# Side-chain choices in a minibinder against a bacterial SCP2 domain

Methionine, flexible and nonpolar, was the signature residue of the site studied here, a largely helical surface on a bacterial SCP2 domain-containing protein.

Target sequence: MADTNTYFSTNLPQRFASDASFQSAVQNVYQFEIEGAGTWHIVPGEGVQEGAHSDPECVVSADKETFDAILDDSSLVMMKFMEGKIAASNMGLAMGLTNFLD

Starting minibinder, 91 residues: QKKKSKEEEIEQFLEQLLLFIEMLKRAIEAIKNGEDYTEEELRAMRENAESYFDELKEFYEEYEDDFDDDTTEAYEEFVEVFKEFLDVFDQ

Structure prediction before any mutation:
Amino acid sequence: MADTNTYFSTNLPQRFASDASFQSAVQNVYQFEIEGAGTWHIVPGEGVQEGAHSDPECVVSADKETFDAILDDSSLVMMKFMEGKIAASNMGLAMGLTNFLD
Amino acid sequence: QKKKSKEEEIEQFLEQLLLFIEMLKRAIEAIKNGEDYTEEELRAMRENAESYFDELKEFYEEYEDDFDDDTTEAYEEFVEVFKEFLDVFDQ
């Protein structure tokens, strides 16, 4: 079961702390703006932070329902992008979202 | 810290082409298999695909002489799959 708030408050920070391969894979500043849940950003070497970053390199937008669905089944992410239910400010960096999804 | 070079962008371009080809193929199958999309959803899918196509086309044209045969082949397939995607909306 996936919940966007739990993902950013617990699961993702734990992965940053325990998985050196994942830490190395995250090389850019991502910001997630999830309507109905909140805003978080990720900084290489620092991990997950609540709120907006002053200069994010990739801003990913979705509503909570869409993001929860993607967390439950990451194979949905490409169709959700096509449908316009999830959007990104930098499509090249957005392809790295698979690194964040379990 | 973010690092980008021309060579890194060219290498990433092939990966982007392959991902977008797969994305387009999945969308074509979903529509052909009769999945229920609203008119708003179909319009968004077409607009997003056109935006992705234009972005990749501009990059390809900018660095055309720098690509190897594998990347050129992937780009040609991308163009063909994109045309097939648009044809689905003519049905």

Every complex was modelled, so structures and binding outcomes alike were predictions rather than measurements. Each design was made from, and compared with, the best so far, called the reference.

## The central helical face and its rim

The first design put alanine in place of Phe20 and phenylalanine in place of Leu24, both on binder helix 1. Phe20 had rested against the target's Met91 and Met95, while Leu24 grazed its Met82. The design scored level with the reference. Ala20 made no lasting contact and Phe24 met target Met82, while binder Met45 left that residue and Asn48 lost its hydrogen bond to target Phe81. Gains and losses may have cancelled.

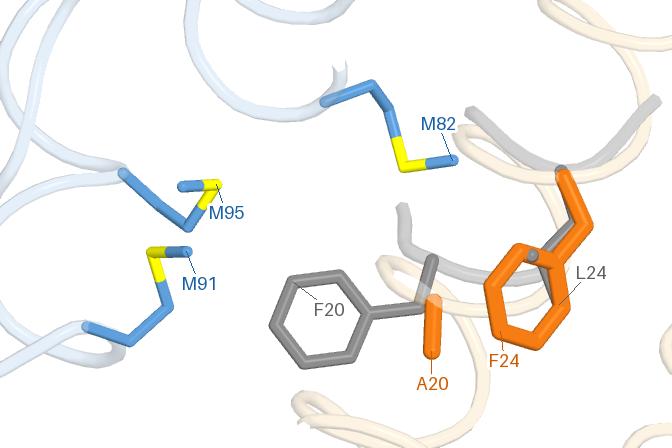
Alanine in place of Phe20 and phenylalanine in place of Leu24, with old side chains gray, new ones orange and target Met82, Met91 and Met95 blue. Each close-up shows one of several predicted models, with close polar atoms joined by dashes; a bond that most other predictions lack is treated as absent in the text.

Next came tyrosine in place of Arg26, isoleucine in place of Glu41 and methionine in place of Phe85, one swap per helix. On the target, the originals had respectively hydrogen-bonded to the Ser75 backbone, formed a salt bridge with Lys85 and touched Met82. The score hardly moved, and the modelled pose was too uncertain to explain why.

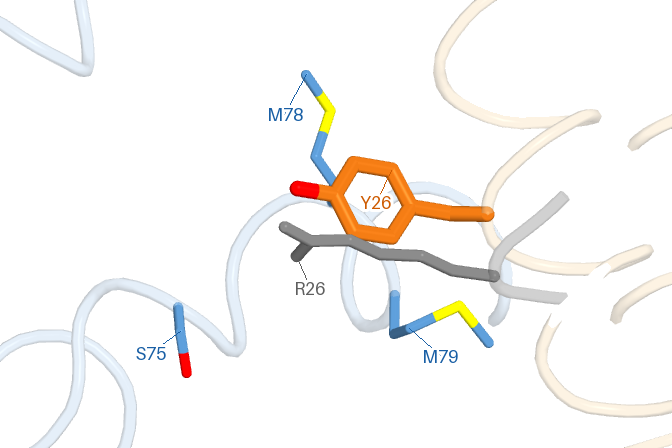
Tyrosine in place of Arg26, near target Ser75, Met78 and Met79.

Tyrosine in place of Arg26 was then paired with leucine in place of Glu41, altering the same partners of target Ser75 and Lys85. This too matched the reference. Tyr26 lay against target Met79 and Leu41 against target Glu83, which lost contact with binder Tyr37. Nonpolar packing perhaps compensated for the polar links removed.

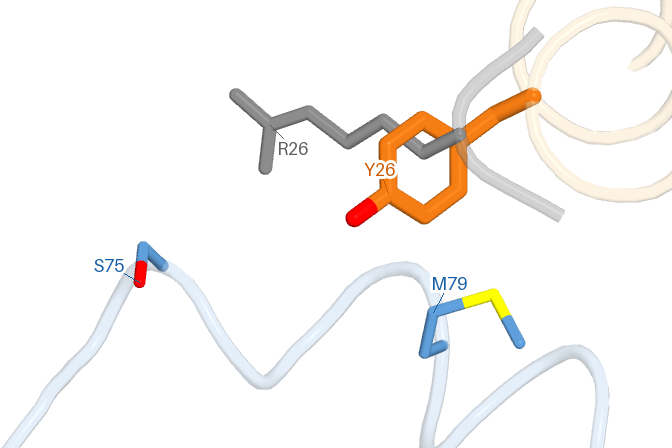
Tyrosine in place of Arg26, with target Ser75 and Met79.

## Helix 2 and the nearby loop

Another design carried lysine in place of Glu15, a helix 1 residue without a steady partner, and tryptophan in place of Tyr52, which touched target Met91 from helix 2. It scored above the reference, and both swaps were kept. Trp52 settled against target Met82, while binder Gln16 and Arg26 reached target Gly92 and Met78, respectively. The larger ring plausibly suited the methionines, although its effect was not separated from that of Lys15, which still lacked a partner.

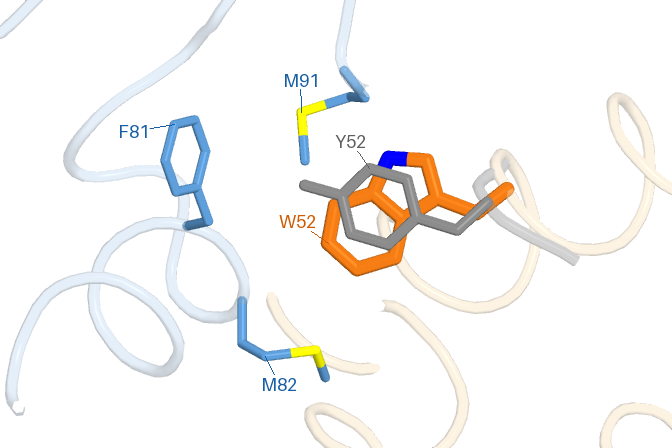
Tryptophan in place of Tyr52, beside target Phe81, Met82 and Met91.

Phenylalanine in place of Tyr37 came with serine in place of Asn48. Tyr37, in a loop, had leaned on target Glu83, and Asn48, on helix 2, had hydrogen-bonded to the target backbone at Phe81 and Met82. The pair scored below the reference and gave no reliable pose. Serine may have been too short to keep those bonds, but the missing tyrosine hydroxyl could also have mattered.

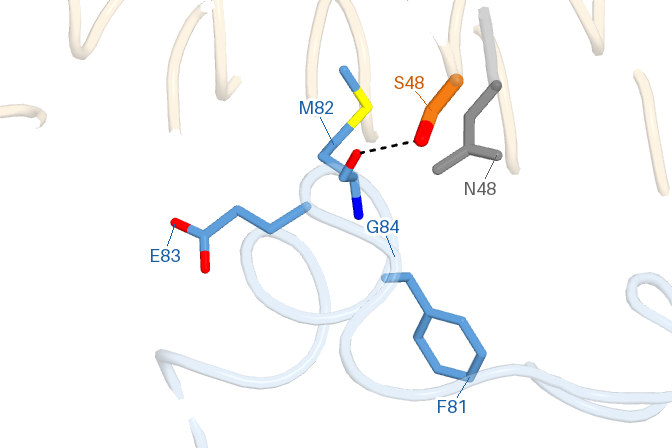
Serine in place of Asn48, facing target Phe81 through Gly84.

## The amino terminus and the polar edge

At the binder's amino terminus, isoleucine in place of Gln1 accompanied arginine in place of Lys2. Gln1 had brushed target Asp55, and Lys2 had no stable contact. The score was essentially unchanged. Ile1 only skimmed target Glu57 and Arg2 stayed free, suggesting that this end contributed little.

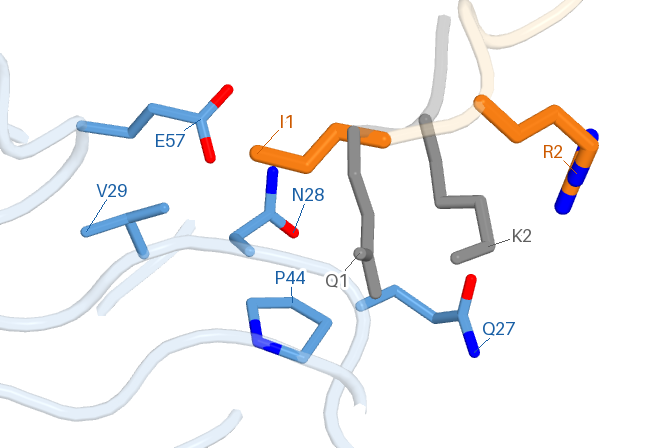
Isoleucine in place of Gln1 and arginine in place of Lys2 near target Gln27 and Glu57, with the old binder laid onto the new pose.

Phenylalanine in place of Tyr37 returned with glutamine in place of Asn48, again changing the residues that met target Glu83 and the Phe81 and Met82 backbone. This design scored below the reference and could not be placed with confidence. Glutamine's longer reach may have misaligned the amide, though the shared Phe37 could equally explain why both Asn48 variants fell.

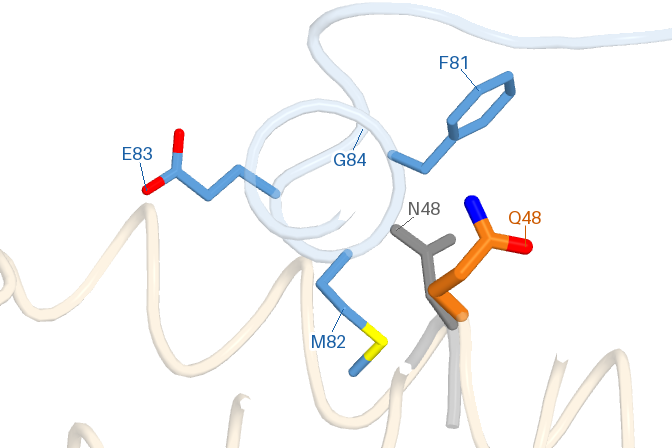
Glutamine in place of Asn48, facing target Phe81 through Gly84.

## Helix 1 opposite target Met78 and Met79

Histidine in place of Ala27 was combined with methionine in place of Glu41. Ala27 had sat against target Met79, and Glu41 had paired with target Lys85. The score fell far below the reference, with no dependable pose. Because earlier designs had tolerated nonpolar residues at position 41, crowding by the histidine ring seemed the likelier cause.

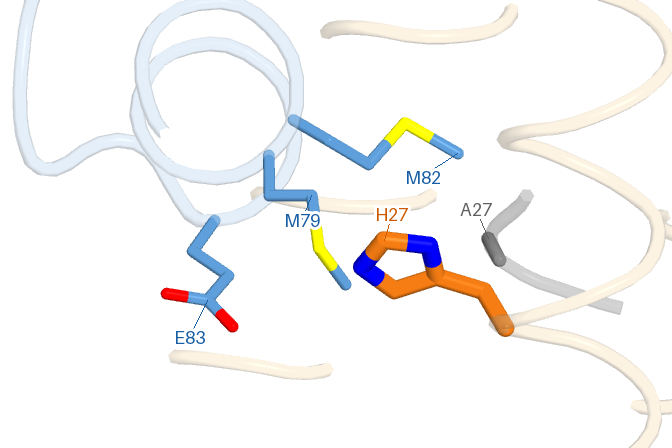
Histidine in place of Ala27, near target Met79, Met82 and Glu83.

Glutamate in place of Met23 was tried alongside phenylalanine in place of Tyr37. Met23 had nestled among the target's Met78, Phe81 and Met82, and Tyr37 against its Glu83. The design scored far below the reference, and its pose was unresolved. Burying a carboxylate without hydrogen-bond partners may have added to any cost of Phe37.

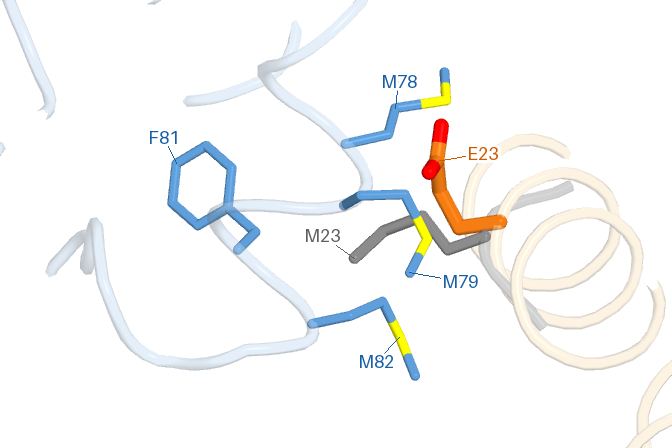
Glutamate in place of Met23, laid onto the earlier design's pose, with target Met78, Met79, Phe81 and Met82.

The next design had histidine in place of Phe20 and tyrosine in place of Glu22, residues that had touched target Met91 and Met78, respectively. It scored below the reference. Tyr22 kept the Met78 contact, whereas His20 found no steady partner. Histidine's polarity may have been unwelcome, since the Ala20 design had lost contact here without penalty, but neither swap was tested alone.

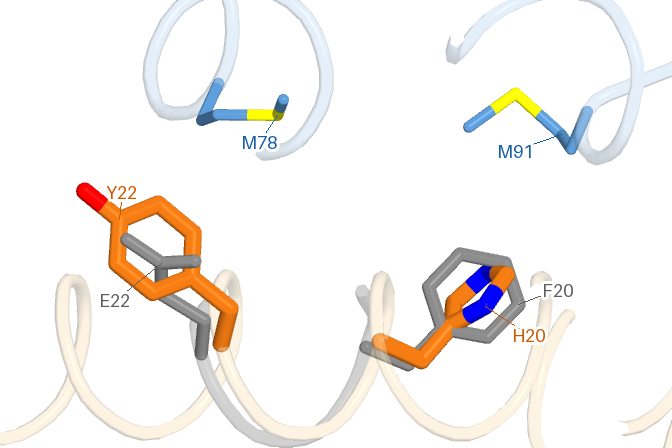
Histidine in place of Phe20 and tyrosine in place of Glu22, with target Met78 and Met91.

Valine in place of Phe20 and alanine in place of Met23 shortened two side chains, the first having touched target Met91 and the second target Met78, Phe81 and Met82. Scoring above the reference, this design replaced it. Ala23 touched the target's Met78, and Val20 grazed its Met78 and Met95. Binder Gln16, Leu19 and Leu24 now met target Met95, Thr98 and Met82, respectively, while some earlier contacts disappeared. Less bulk probably let the helix reseat itself.

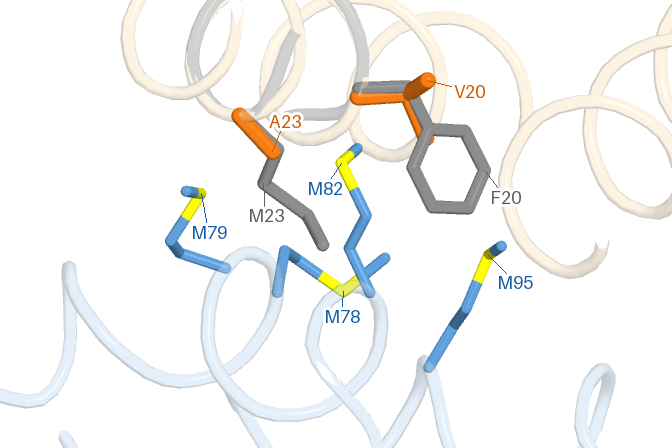
Valine in place of Phe20 and alanine in place of Met23 near target Met78, Met79, Met82 and Met95, with the old binder laid onto the new pose.

## The patch around target Met91 and Met95

Phenylalanine in place of Glu55, on helix 2, was joined by valine in place of Thr71, on helix 3. Neither original had steadily engaged the target. The design scored above the reference, and both swaps were carried forward. Phe55 covered target Met91, Gly92 and Met95, although binder Trp52 withdrew from target Met82 and Met95. Val71 made no lasting contact, so the new ring on this nonpolar patch was the likelier, though unproven, contributor.

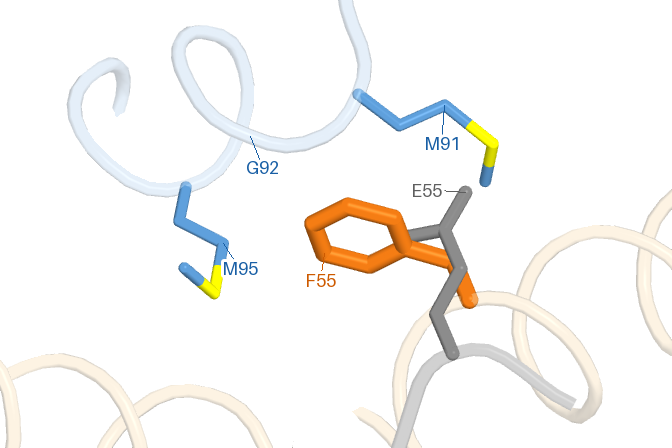
Phenylalanine in place of Glu55, with target Met91, Gly92 and Met95.

## Along the length of helix 1

Asparagine in place of Lys2 came with glutamine in place of Leu24. Lys2 had lightly touched target Gln27, and Leu24 had rested on target Met82. The result scored below the reference. Asn2 was unengaged and Gln24 still reached Met82, but binder Trp52 lost target Phe81. An amide was presumably a poorer neighbour for methionine than leucine or phenylalanine.

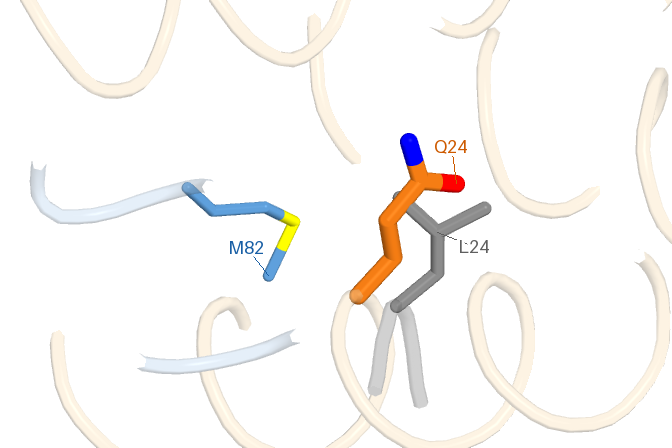
Glutamine in place of Leu24, beside target Met82.

Serine in place of Lys2 was paired with aspartate in place of Ala23, changing a faint contact with target Gln27 and a steady one with target Met78. This scored far below the reference and yielded no trustworthy pose. With these neighbours, the carboxylate may have been unable to find hydrogen-bond partners.

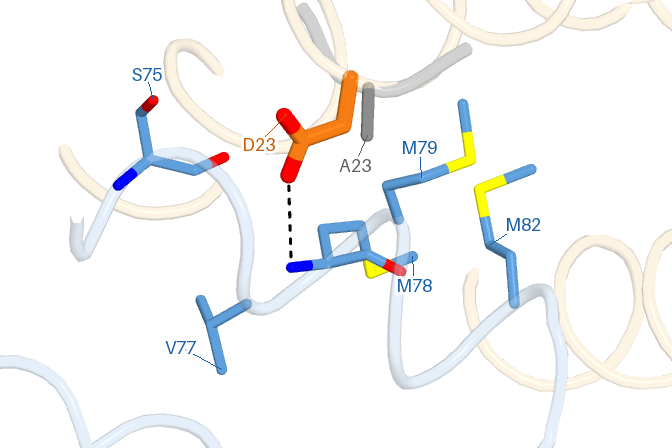
Aspartate in place of Ala23, near target Ser75, Val77, Met78, Met79 and Met82.

Histidine in place of Lys2 accompanied proline in place of Lys15. While Lys2 only brushed target Gln27, Lys15 by now lay against the target's Thr98 and formed a salt bridge with its Asp102. The design scored below the reference. Neither new residue held a contact, and proline, besides removing the salt bridge, probably disturbed the helix.

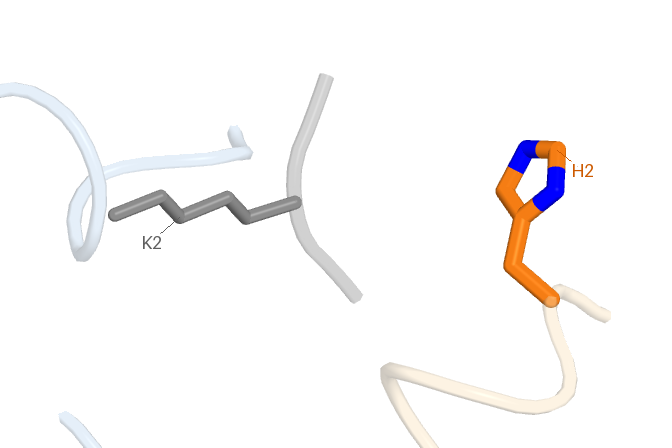
Histidine in place of Lys2, with the old binder laid onto the new pose and no target residue close enough to draw.

Valine in place of Gln16, methionine in place of Val20 and aspartate in place of Ala23 were introduced together. Gln16 had touched target Met95, and the other two target Met78. The design scored far above the reference and succeeded it. Val16 spanned target Met78 and Met95, and Met20 lay on Met78. Asp23 fitted against target Leu76, Met78 and Met79 and hydrogen-bonded to the backbone of both methionines, while binder Arg26 regained the target's Ser75 backbone. The new nonpolar neighbours may have positioned the carboxylate to accept bonds from backbone amides, which would explain why the same aspartate had fared so differently before.

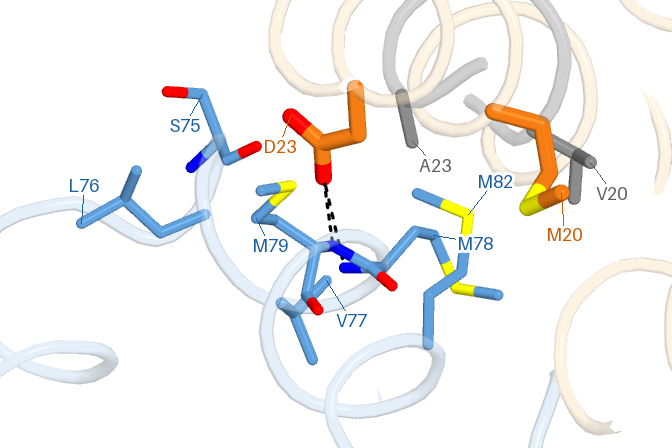
Aspartate in place of Ala23 and methionine in place of Val20, with target Ser75 through Met79 and Met82.

Asparagine in place of Gln12 was tested with tyrosine in place of the binder's Phe82, on helix 3. Gln12 had touched target Met95, whereas Phe82 had no regular partner. The design scored about the same as the reference and was not adopted. Asn12 kept that contact and added a hydrogen bond to target Thr98, perhaps merely replacing one with water. Tyr82 remained unengaged.

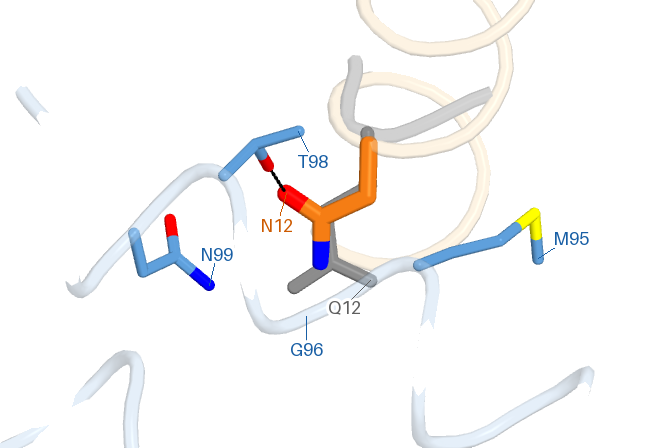
Asparagine in place of Gln12, near target Met95, Gly96, Thr98 and Asn99.

## The interface as a whole

The best design carried Lys15, Val16, Met20, Asp23, Trp52, Phe55 and Val71. It scored far above the start, and its interface was predicted with confidence.

Final sequence: QKKKSKEEEIEQFLKVLLLMIEDLKRAIEAIKNGEDYTEEELRAMRENAESWFDFLKEFYEEYEDDFDDDVTEAYEEFVEVFKEFLDVFDQ

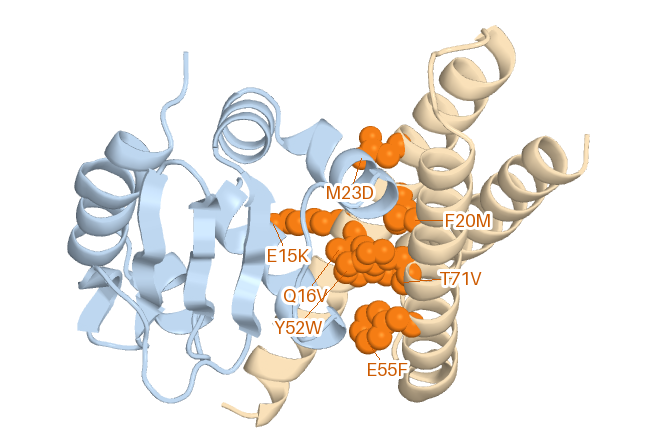
The whole final complex, with the target pale blue, the binder pale orange and side chains that differ from the start as orange spheres.

The predictions favored nonpolar cover for the target's methionines. On binder helix 1, Val16 and Met20 covered target Met78, Leu24 met target Met82, and a small Ala27 fitted against target Met79. On helix 2, the aromatic Trp52 and Phe55 together spanned target Met78, Phe81, Met91 and Met95.

Polar groups were favored where they had definite partners. Binder Asp23, Arg26 and Asn48 bonded to the target backbone, Tyr37 to target Glu83, and Lys15 paired with target Asp102, although Arg26 had been replaceable early on. Asp23 was favored only in the company of Val16 and Met20, and the amino terminus appeared to offer little.

With the caution that every swap came with others, the predictions argued against an acid at binder position 23 without those neighbours, bulk at 27, polar residues at 20 or 24, proline at 15, and changing Tyr37 and Asn48 together.